# Side-chain replacements in a minibinder for a Bradyrhizobium DUF6527 family protein

The target was a DUF6527 family protein from Bradyrhizobium.

Target sequence: MWTFIRKLLNELASLLSPQHGPIKDGVAIRKQRPLVWFGKLVFAETTPANDQVTDKQFVVVTYKGTQRWALFKCPCTCGEVISLPLQTSHSPHWKVTVSEAGRPTLYPSVWRNKGCMSHFWIEDGRVSWTSDTGMAPWVAKPGLYRPRSQADGVDIKA

Starting binder: QLLSFPQAEQRFERLADALGLDADEVFAEVAEYPEGFLGAPVKPAEEWDAYFARLIEEYRARRRR

Computed backbone of the complex, before any changes:
């Protein structure tokens, strides 16, 4: 029943206005907000093993009142767990903030320097892929491939 | 038992507390961030323990001078 009503509403919307949903042309896609991937941040005082990090789970390890690590599976779905130091004593390091909805924002980007070579931002639990995702950092930006703790992204070295 | 570096670092933090050491101070004094461990595969706990024991020895040696 509701499917029939939804179909009628969609047909009426197409007669009255242009479609505003996802469009494969570049303009609409560039302005579309990514879907929520990491639905909430989970705090832990015991660092989980890699196999205890589940899909779409974003874990922040705390110890003695400070954030130590962010652990999450790579959003490309390759199955690898990404571990990012949050301590300022570590170089490089990342920063995590939590929205009112309980979703993570990570700064700066992550650019894998092995495996999938994924390059992405996380904002309010939403993953934004860069145009060079999947390319090795030294291939995509050879003239800019130098250690930069505050650049667009930070390499994860093996 | 195989541990990731974040697990091994937490193990070290607890050991340092038991020894009356500040793990953050030890790490900051004698270790640059071990960039070879970021994204490293899991390793036996004994291998990690040897690495951190070496850091403690270096830290104590520097403090004696």
């Amino acid at each position: 029943m509701w499917t029939f009503i939804r179909k009628l509403l969609n047909e009426l919307a197409s007669l009255l206005s242009p479609q505003h949903g996802p469009i494969k042309d570049g303009v609409a896609i560039r302005k579309q907000r990514p879907l929520v991937w990491f639905g909430k941040l989970v705090f832990a005082e015991t660092t989980p093993a890699n196999d205890q990090v589940t899909d779409k789970q974003f874990v922040v390890v705390t110890y003695k009142g400070t954030q130590r690590w962010a652990l999450f599976k790579c959003p490309c779905t390759c199955g690898e767990v990404i571990s990012l130091p949050l301590q300022t004593s570590h170089s490089p390091h990342w920063k995590v903030t939590v929205s009112e909805a309980g979703r993570p924002t990570l700064y700066p980007s992550v650019w894998r320097n092995k495996g999938c070579m994924s390059h992405f931002w996380i904002e309010d639990g939403r993953v934004s892929w860069t145009s060079d995702t999947g390319m090795a950092p030294w291939v995509a930006k050879p003239g800019l491939y130098r250690p930069r703790s505050q650049a667009d992204g930070v390499d994860i070295k093996a | 038992q195989l541990l990731s570096f974040p697990q091994a670092e937490q193990r070290f933090e607890r050991l340092a507390d038991a020894l009356g050491l500040d793990a953050d101070e030890v790490f900051a004094e004698v270790a640059e961030y071990p960039e070879g461990f970021l994204g490293a595969p899991v390793k036996p706990a004994e291998e990690w323990d040897a690495y951190f024991a070496r850091l403690i020895e270096e830290y104590r040696a520097r403090r004696r001078r």

All structures and changes in binding described here were computed, not measured.

## Candidate 1: p.Gln10Glu

Gln10, in the binder's first helix, touched the target's Thr46 and hydrogen-bonded to Thr47 and the Glu45 backbone. With glutamate, the modelled interaction became much weaker, and the starting design remained the baseline. The Thr47 bonds survived but the Glu45 bond vanished, probably because a carboxylate cannot donate a hydrogen bond as an amide does.

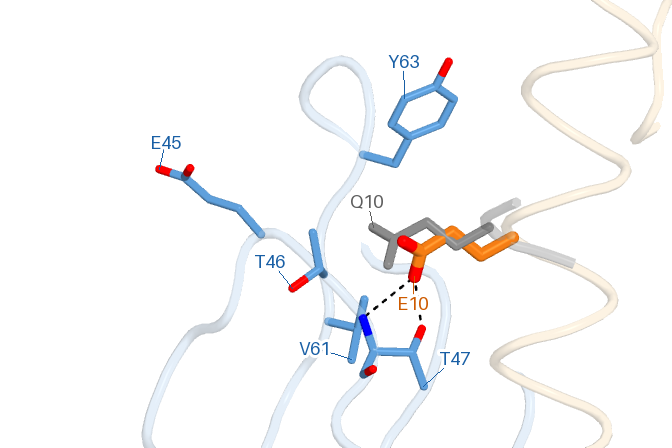
p.Gln10Glu near target Glu45, Thr46 and Thr47, with the old side chain gray, the new one orange and target residues blue. These views use one predicted model apiece and draw its polar contacts as dashes; some don't hold up in repeat predictions, and the text doesn't count them.

## Candidate 2: p.Leu38Ala

The binder's loop residue Leu38 rested against the target's Trp94. Alanine was predicted to impair binding and was dropped. It made no lasting contact, its methyl group apparently too short to reach the ring.

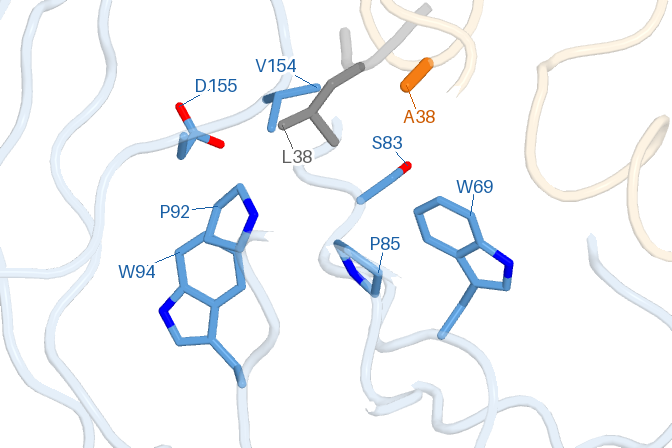
p.Leu38Ala near target Pro85, Pro92 and Trp94.

## Candidate 3: p.Arg14Asp

Arg14, on the first helix, lay against the target's Tyr63. The aspartate version was less likely to bind, by the model, and was set aside. Asp14 hydrogen-bonded to Tyr63, which seemingly did not compensate for losing arginine's long contact surface and positive charge.

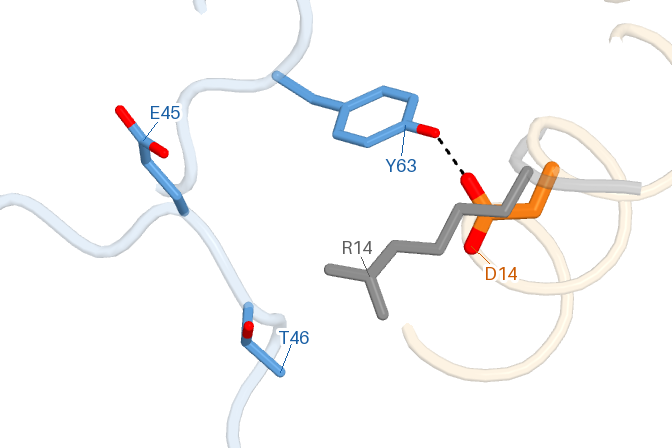
p.Arg14Asp near target Glu45 and Tyr63.

## Candidate 4: p.Glu13Asn

Glu13, also on the first helix, touched the target's Tyr63 and formed a salt bridge with its Arg68. Predicted binding hardly moved, so the baseline stood. Asn13 kept only the Tyr63 contact, suggesting that the salt bridge contributed little.

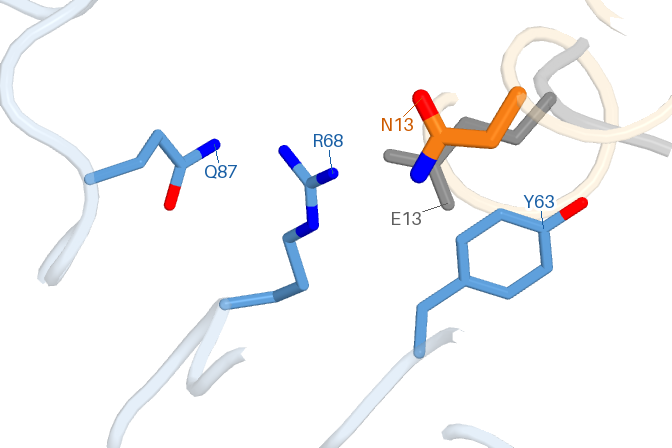
p.Glu13Asn near target Tyr63 and Arg68.

## Candidate 5: p.Phe5Asp

Early in the first helix, Phe5 leaned on the target's Trp69. Aspartate made the modelled interaction far weaker and was discarded. It only grazed Trp69, and the binder shifted, drawing Gln7 off the target's Pro48 and Ala49. A small charged group was presumably a poor substitute for a ring against tryptophan.

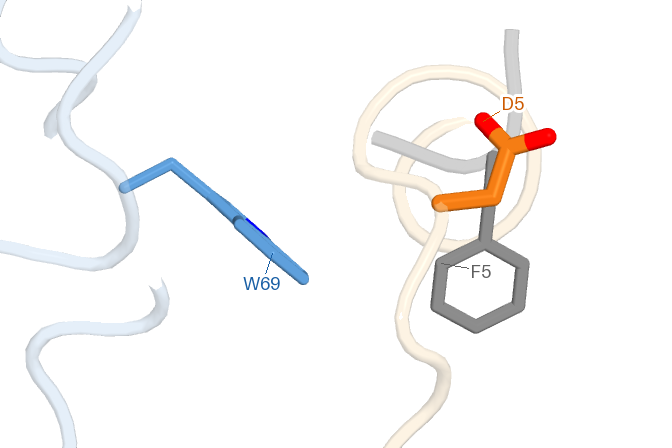
p.Phe5Asp beside target Trp69.

## Candidate 6: p.Glu9Arg

One turn along, Glu9 lay against the target's Trp69 and hydrogen-bonded to it, Gln87 and His90. Arginine was predicted to impair binding severely and was not kept. Those bonds disappeared, as did binder Phe27's contact with His90. A flexible cation may fit badly here, close to the target's Arg68.

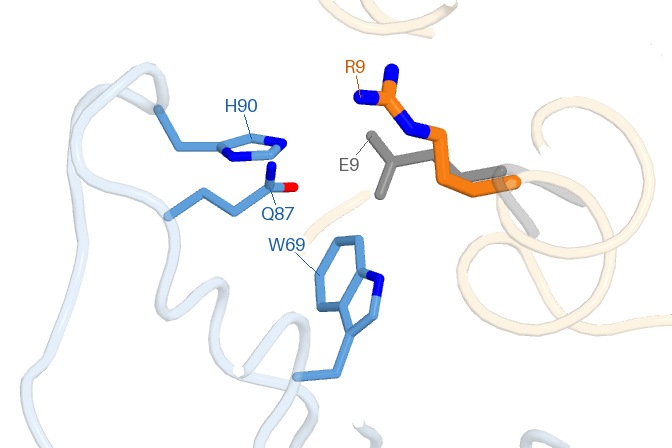
p.Glu9Arg among target Trp69, Gln87 and His90.

## Candidate 7: p.Phe5Tyr/p.Gln10Glu/p.Glu13Leu

On the target, Phe5 had met Trp69, Gln10 the stretch from Glu45 to Thr47, and Glu13 both Tyr63 and Arg68. The modelled interaction grew stronger, and this became the baseline.

In a shifted pose, Tyr5 stayed on Trp69 and Glu10 held Thr47, while Leu13 nestled against Tyr63 and Arg68, its backbone bonding to Tyr63. The binder's Glu9 gained a salt bridge to Arg68, and its Asp24 a hydrogen bond to target Ser89. Since p.Gln10Glu alone had been unfavorable, the other replacements probably offset it or changed its surroundings, but neither could be credited individually.

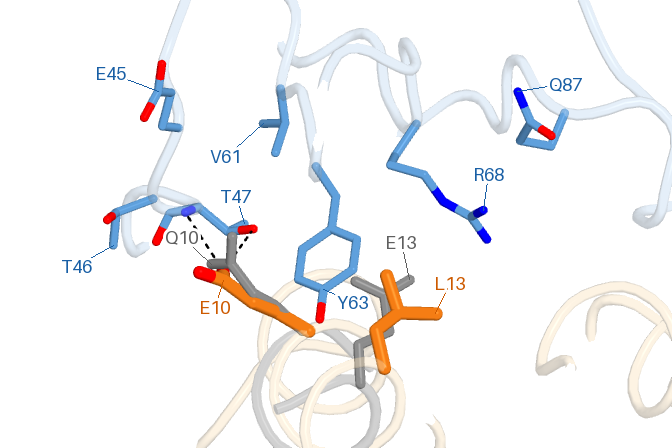
p.Gln10Glu and p.Glu13Leu near target Thr47, Tyr63 and Arg68.

## Candidate 8: p.Tyr33Lys

In the new baseline, the binder's loop residue Tyr33 had no persistent target contact. Lysine left predicted binding essentially unchanged and was not adopted. It merely brushed the target's Ser91, so little seemed gained or lost.

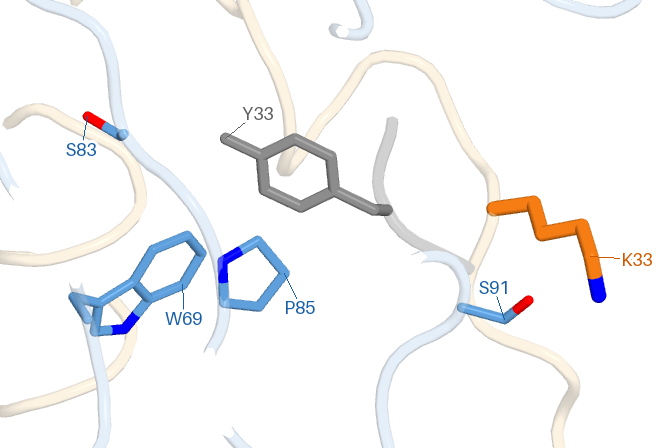
p.Tyr33Lys near target Pro85 and Ser91.

## Candidate 9: p.Asp17Asn/p.Asp24Ser/p.Tyr33Arg

Asp17, on the first helix, engaged the target's Tyr63 and Lys64, and Asp24, on the second, its Arg68 and Ser89; Tyr33 had no regular partner. By the model, this candidate was less likely to bind, and the baseline held. Asn17 kept only a hydrogen bond to Lys64, while Ser24 and Arg33 made no stable contacts. Losing both salt bridges was a plausible cause, though the replacements were not separated here.

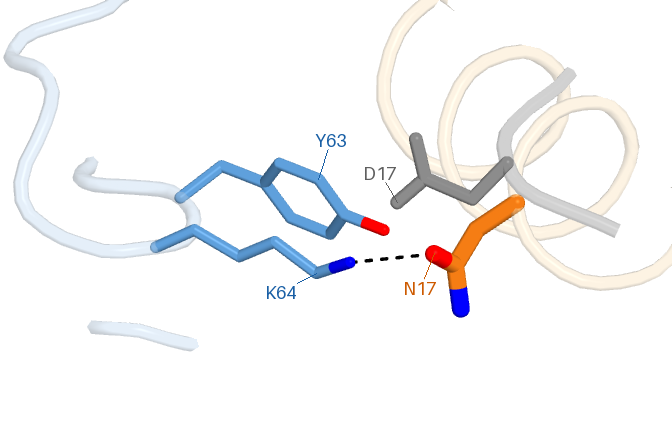
p.Asp17Asn beside target Tyr63 and Lys64.

## Candidate 10: p.Glu10Ile/p.Phe37Thr/p.Leu38Glu

Glu10 was hydrogen-bonded to the target's Thr47; in the binder's loop, Phe37 grazed target Ser83 and Leu38 now touched target Arg112. The modelled interaction weakened sharply, and none of the three was retained. Ile10 moved to the target's Val61 and Tyr63, Thr37's backbone bonded to Ser83, and Glu38 formed a salt bridge with Arg112. These additions may have been outweighed by the loss of position 10's hydrogen bonds.

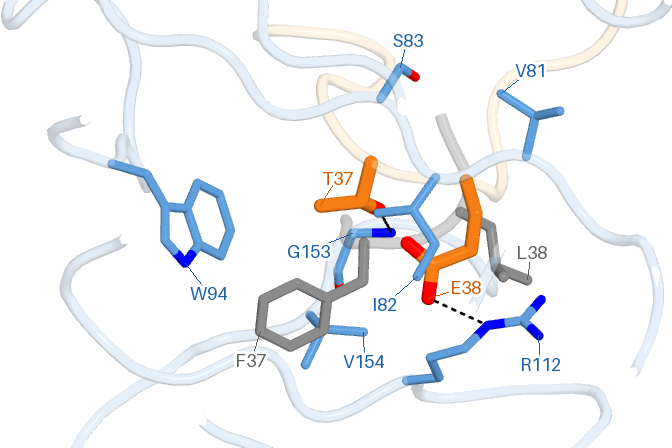
p.Leu38Glu and p.Phe37Thr near target Ser83, Trp94 and Arg112.

## Candidate 11: p.Phe37Tyr

The binder's Phe37 made only glancing contact with the target's Ser83. With tyrosine, predicted binding stayed about level, as did the case for keeping the baseline. Tyr37 reached the target's Trp69 and Pro85; why this brought no benefit was unclear.

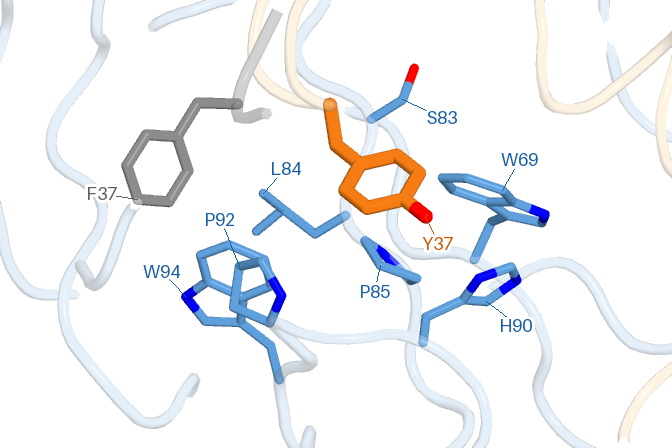
p.Phe37Tyr near target Trp69, Ser83 and Pro85.

## Candidate 12: p.Glu10Val

Glu10 touched the target's Thr46 and bonded to both the backbone and side chain of Thr47. Valine was predicted to impair binding and went no further. It scarcely reached Thr47, and the pose moved. A short hydrocarbon cannot make those hydrogen bonds, which likely explained the decline.

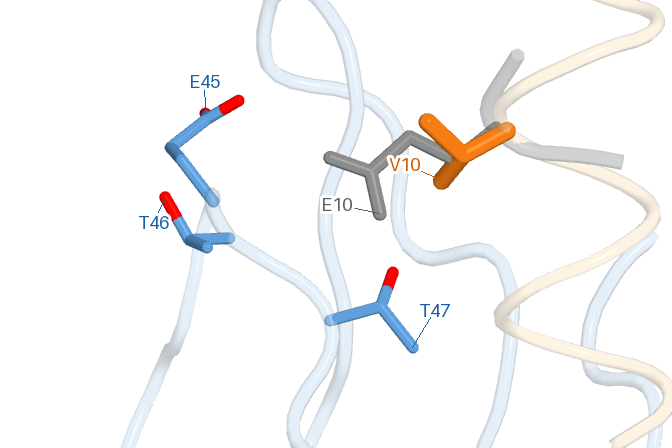
p.Glu10Val beside target Glu45, Thr46 and Thr47.

## Candidate 13: p.Glu10Leu/p.Glu35Pro/p.Phe37Asn

Glu10 held the target's Thr47, whereas in the loop Glu35 had no consistent partner and Phe37 skimmed target Ser83. A weaker modelled interaction left the baseline in place. Leu10 lay against the target's Thr46 and Tyr63 without hydrogen bonds, Pro35 brushed its Gly153, and Asn37 made no lasting contact. This fitted a need for polarity at position 10, although the loop replacements could have contributed.

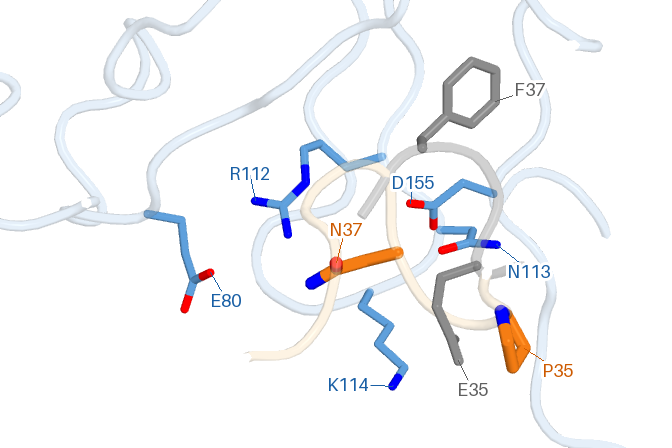
p.Phe37Asn and p.Glu35Pro near target Arg112 and Lys114, with the old binder overlaid on the new pose.

## Candidate 14: p.Glu9Tyr/p.Glu10Gln/p.Phe37Ala

On the target, Glu9 engaged Arg68, Trp69 and His90, Glu10 met Thr46 and Thr47, and Phe37 just reached Ser83. The model found this candidate about as likely to bind as the baseline, which stayed. Tyr9 settled against Trp69 and His90, Gln10 recovered the Glu45 backbone bond, and Ala37 lost touch with the target. Gains and losses may have cancelled.

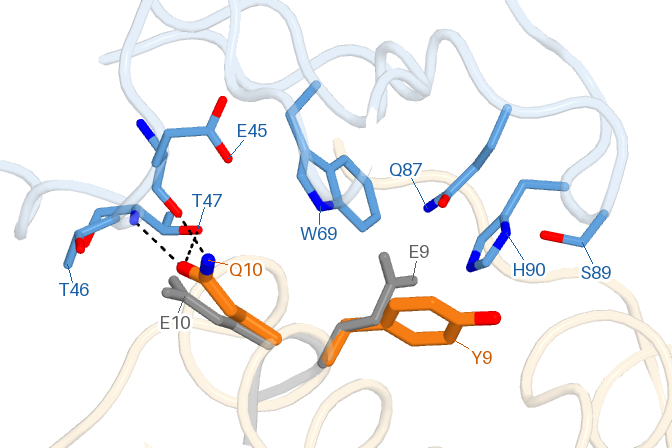
p.Glu9Tyr and p.Glu10Gln near target Thr47, Trp69 and His90.

## Candidate 15: p.Asp17Asn

The binder's Asp17 hydrogen-bonded to the target's Tyr63 and formed a salt bridge with its Lys64. Asparagine made no appreciable difference to predicted binding and was not carried forward. Asn17 hydrogen-bonded to Lys64, and the shifted binder brought Leu38 against target Trp69, Pro85 and His90.

This charge therefore seemed dispensable. Since lysine had been tolerated at position 33, p.Asp24Ser became the likeliest cause of candidate 9's decline, though it was never tested alone.

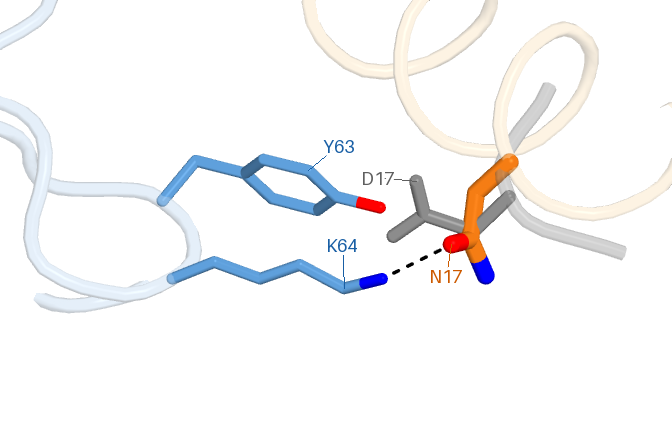
p.Asp17Asn with target Tyr63 and Lys64.

## Candidate 16: p.Glu9Tyr

Glu9 paired with the target's Arg68 and hydrogen-bonded to its Trp69 and His90. Tyrosine was predicted to improve binding and entered the baseline. Its ring fitted against Trp69, Gln87 and His90; as the pose adjusted, binder Tyr5 bonded to His90 and Gln7 regained target Pro48.

A broad ring apparently suited this aromatic patch better than either charged side chain. In candidate 14, the accompanying replacements had presumably masked the benefit.

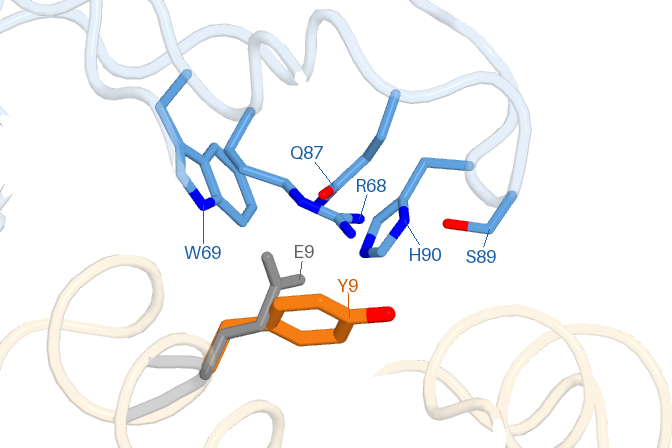
p.Glu9Tyr among target Trp69, Gln87 and His90.

## Candidate 17: p.Gln7Thr

Gln7, on the first helix, lay along the target's Thr47, Pro48 and Ala49. Threonine weakened the modelled interaction and was left out. It made only faint contact with Thr47 and Pro48, probably being too short to span this loop.

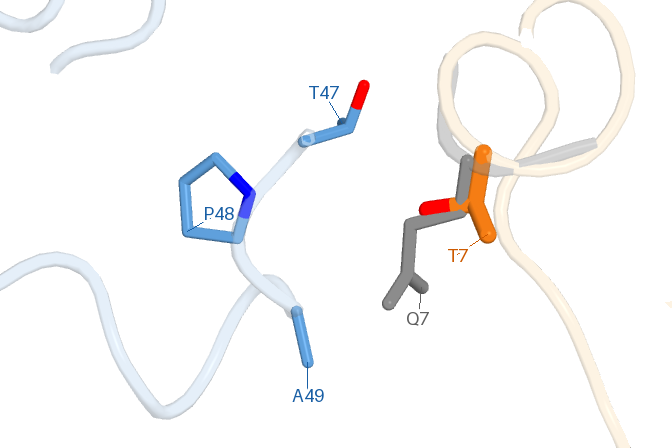
p.Gln7Thr near target Thr47, Pro48 and Ala49.

## The resulting design

Candidate 16 was the best overall, carrying p.Phe5Tyr/p.Glu9Tyr/p.Gln10Glu/p.Glu13Leu. Its interface was confidently modelled, and its predicted binding was far stronger than the starting design's.

Final binder: QLLSYPQAYERFLRLADALGLDADEVFAEVAEYPEGFLGAPVKPAEEWDAYFARLIEEYRARRRR

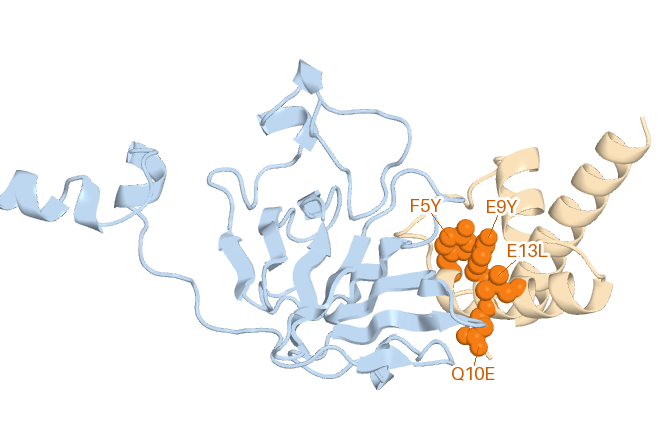
The final complex, with the target pale blue, the binder pale orange and side chains differing from the start as orange spheres.

## What the predictions favored

The first helix carried most of the interface. The predictions favored aromatic rings at binder positions 5 and 9 against the target's Trp69 and His90, glutamine's reach at 7, and a hydrogen-bonding glutamine or glutamate at 10 for target Thr47. Around the target's Tyr63, they favored keeping Arg14, while Leu13 belonged to a beneficial combination and position 17 accepted aspartate or asparagine.

Beyond that helix, the model supported a bulky hydrophobic residue at 38 near target Trp94 and, less certainly, Asp24 opposite target Arg68. Positions 33 and 37 tolerated the single replacements tried. It disfavored aspartate at 5 or 14, arginine at 9, aliphatic side chains at 10, and shortening 7 or 38.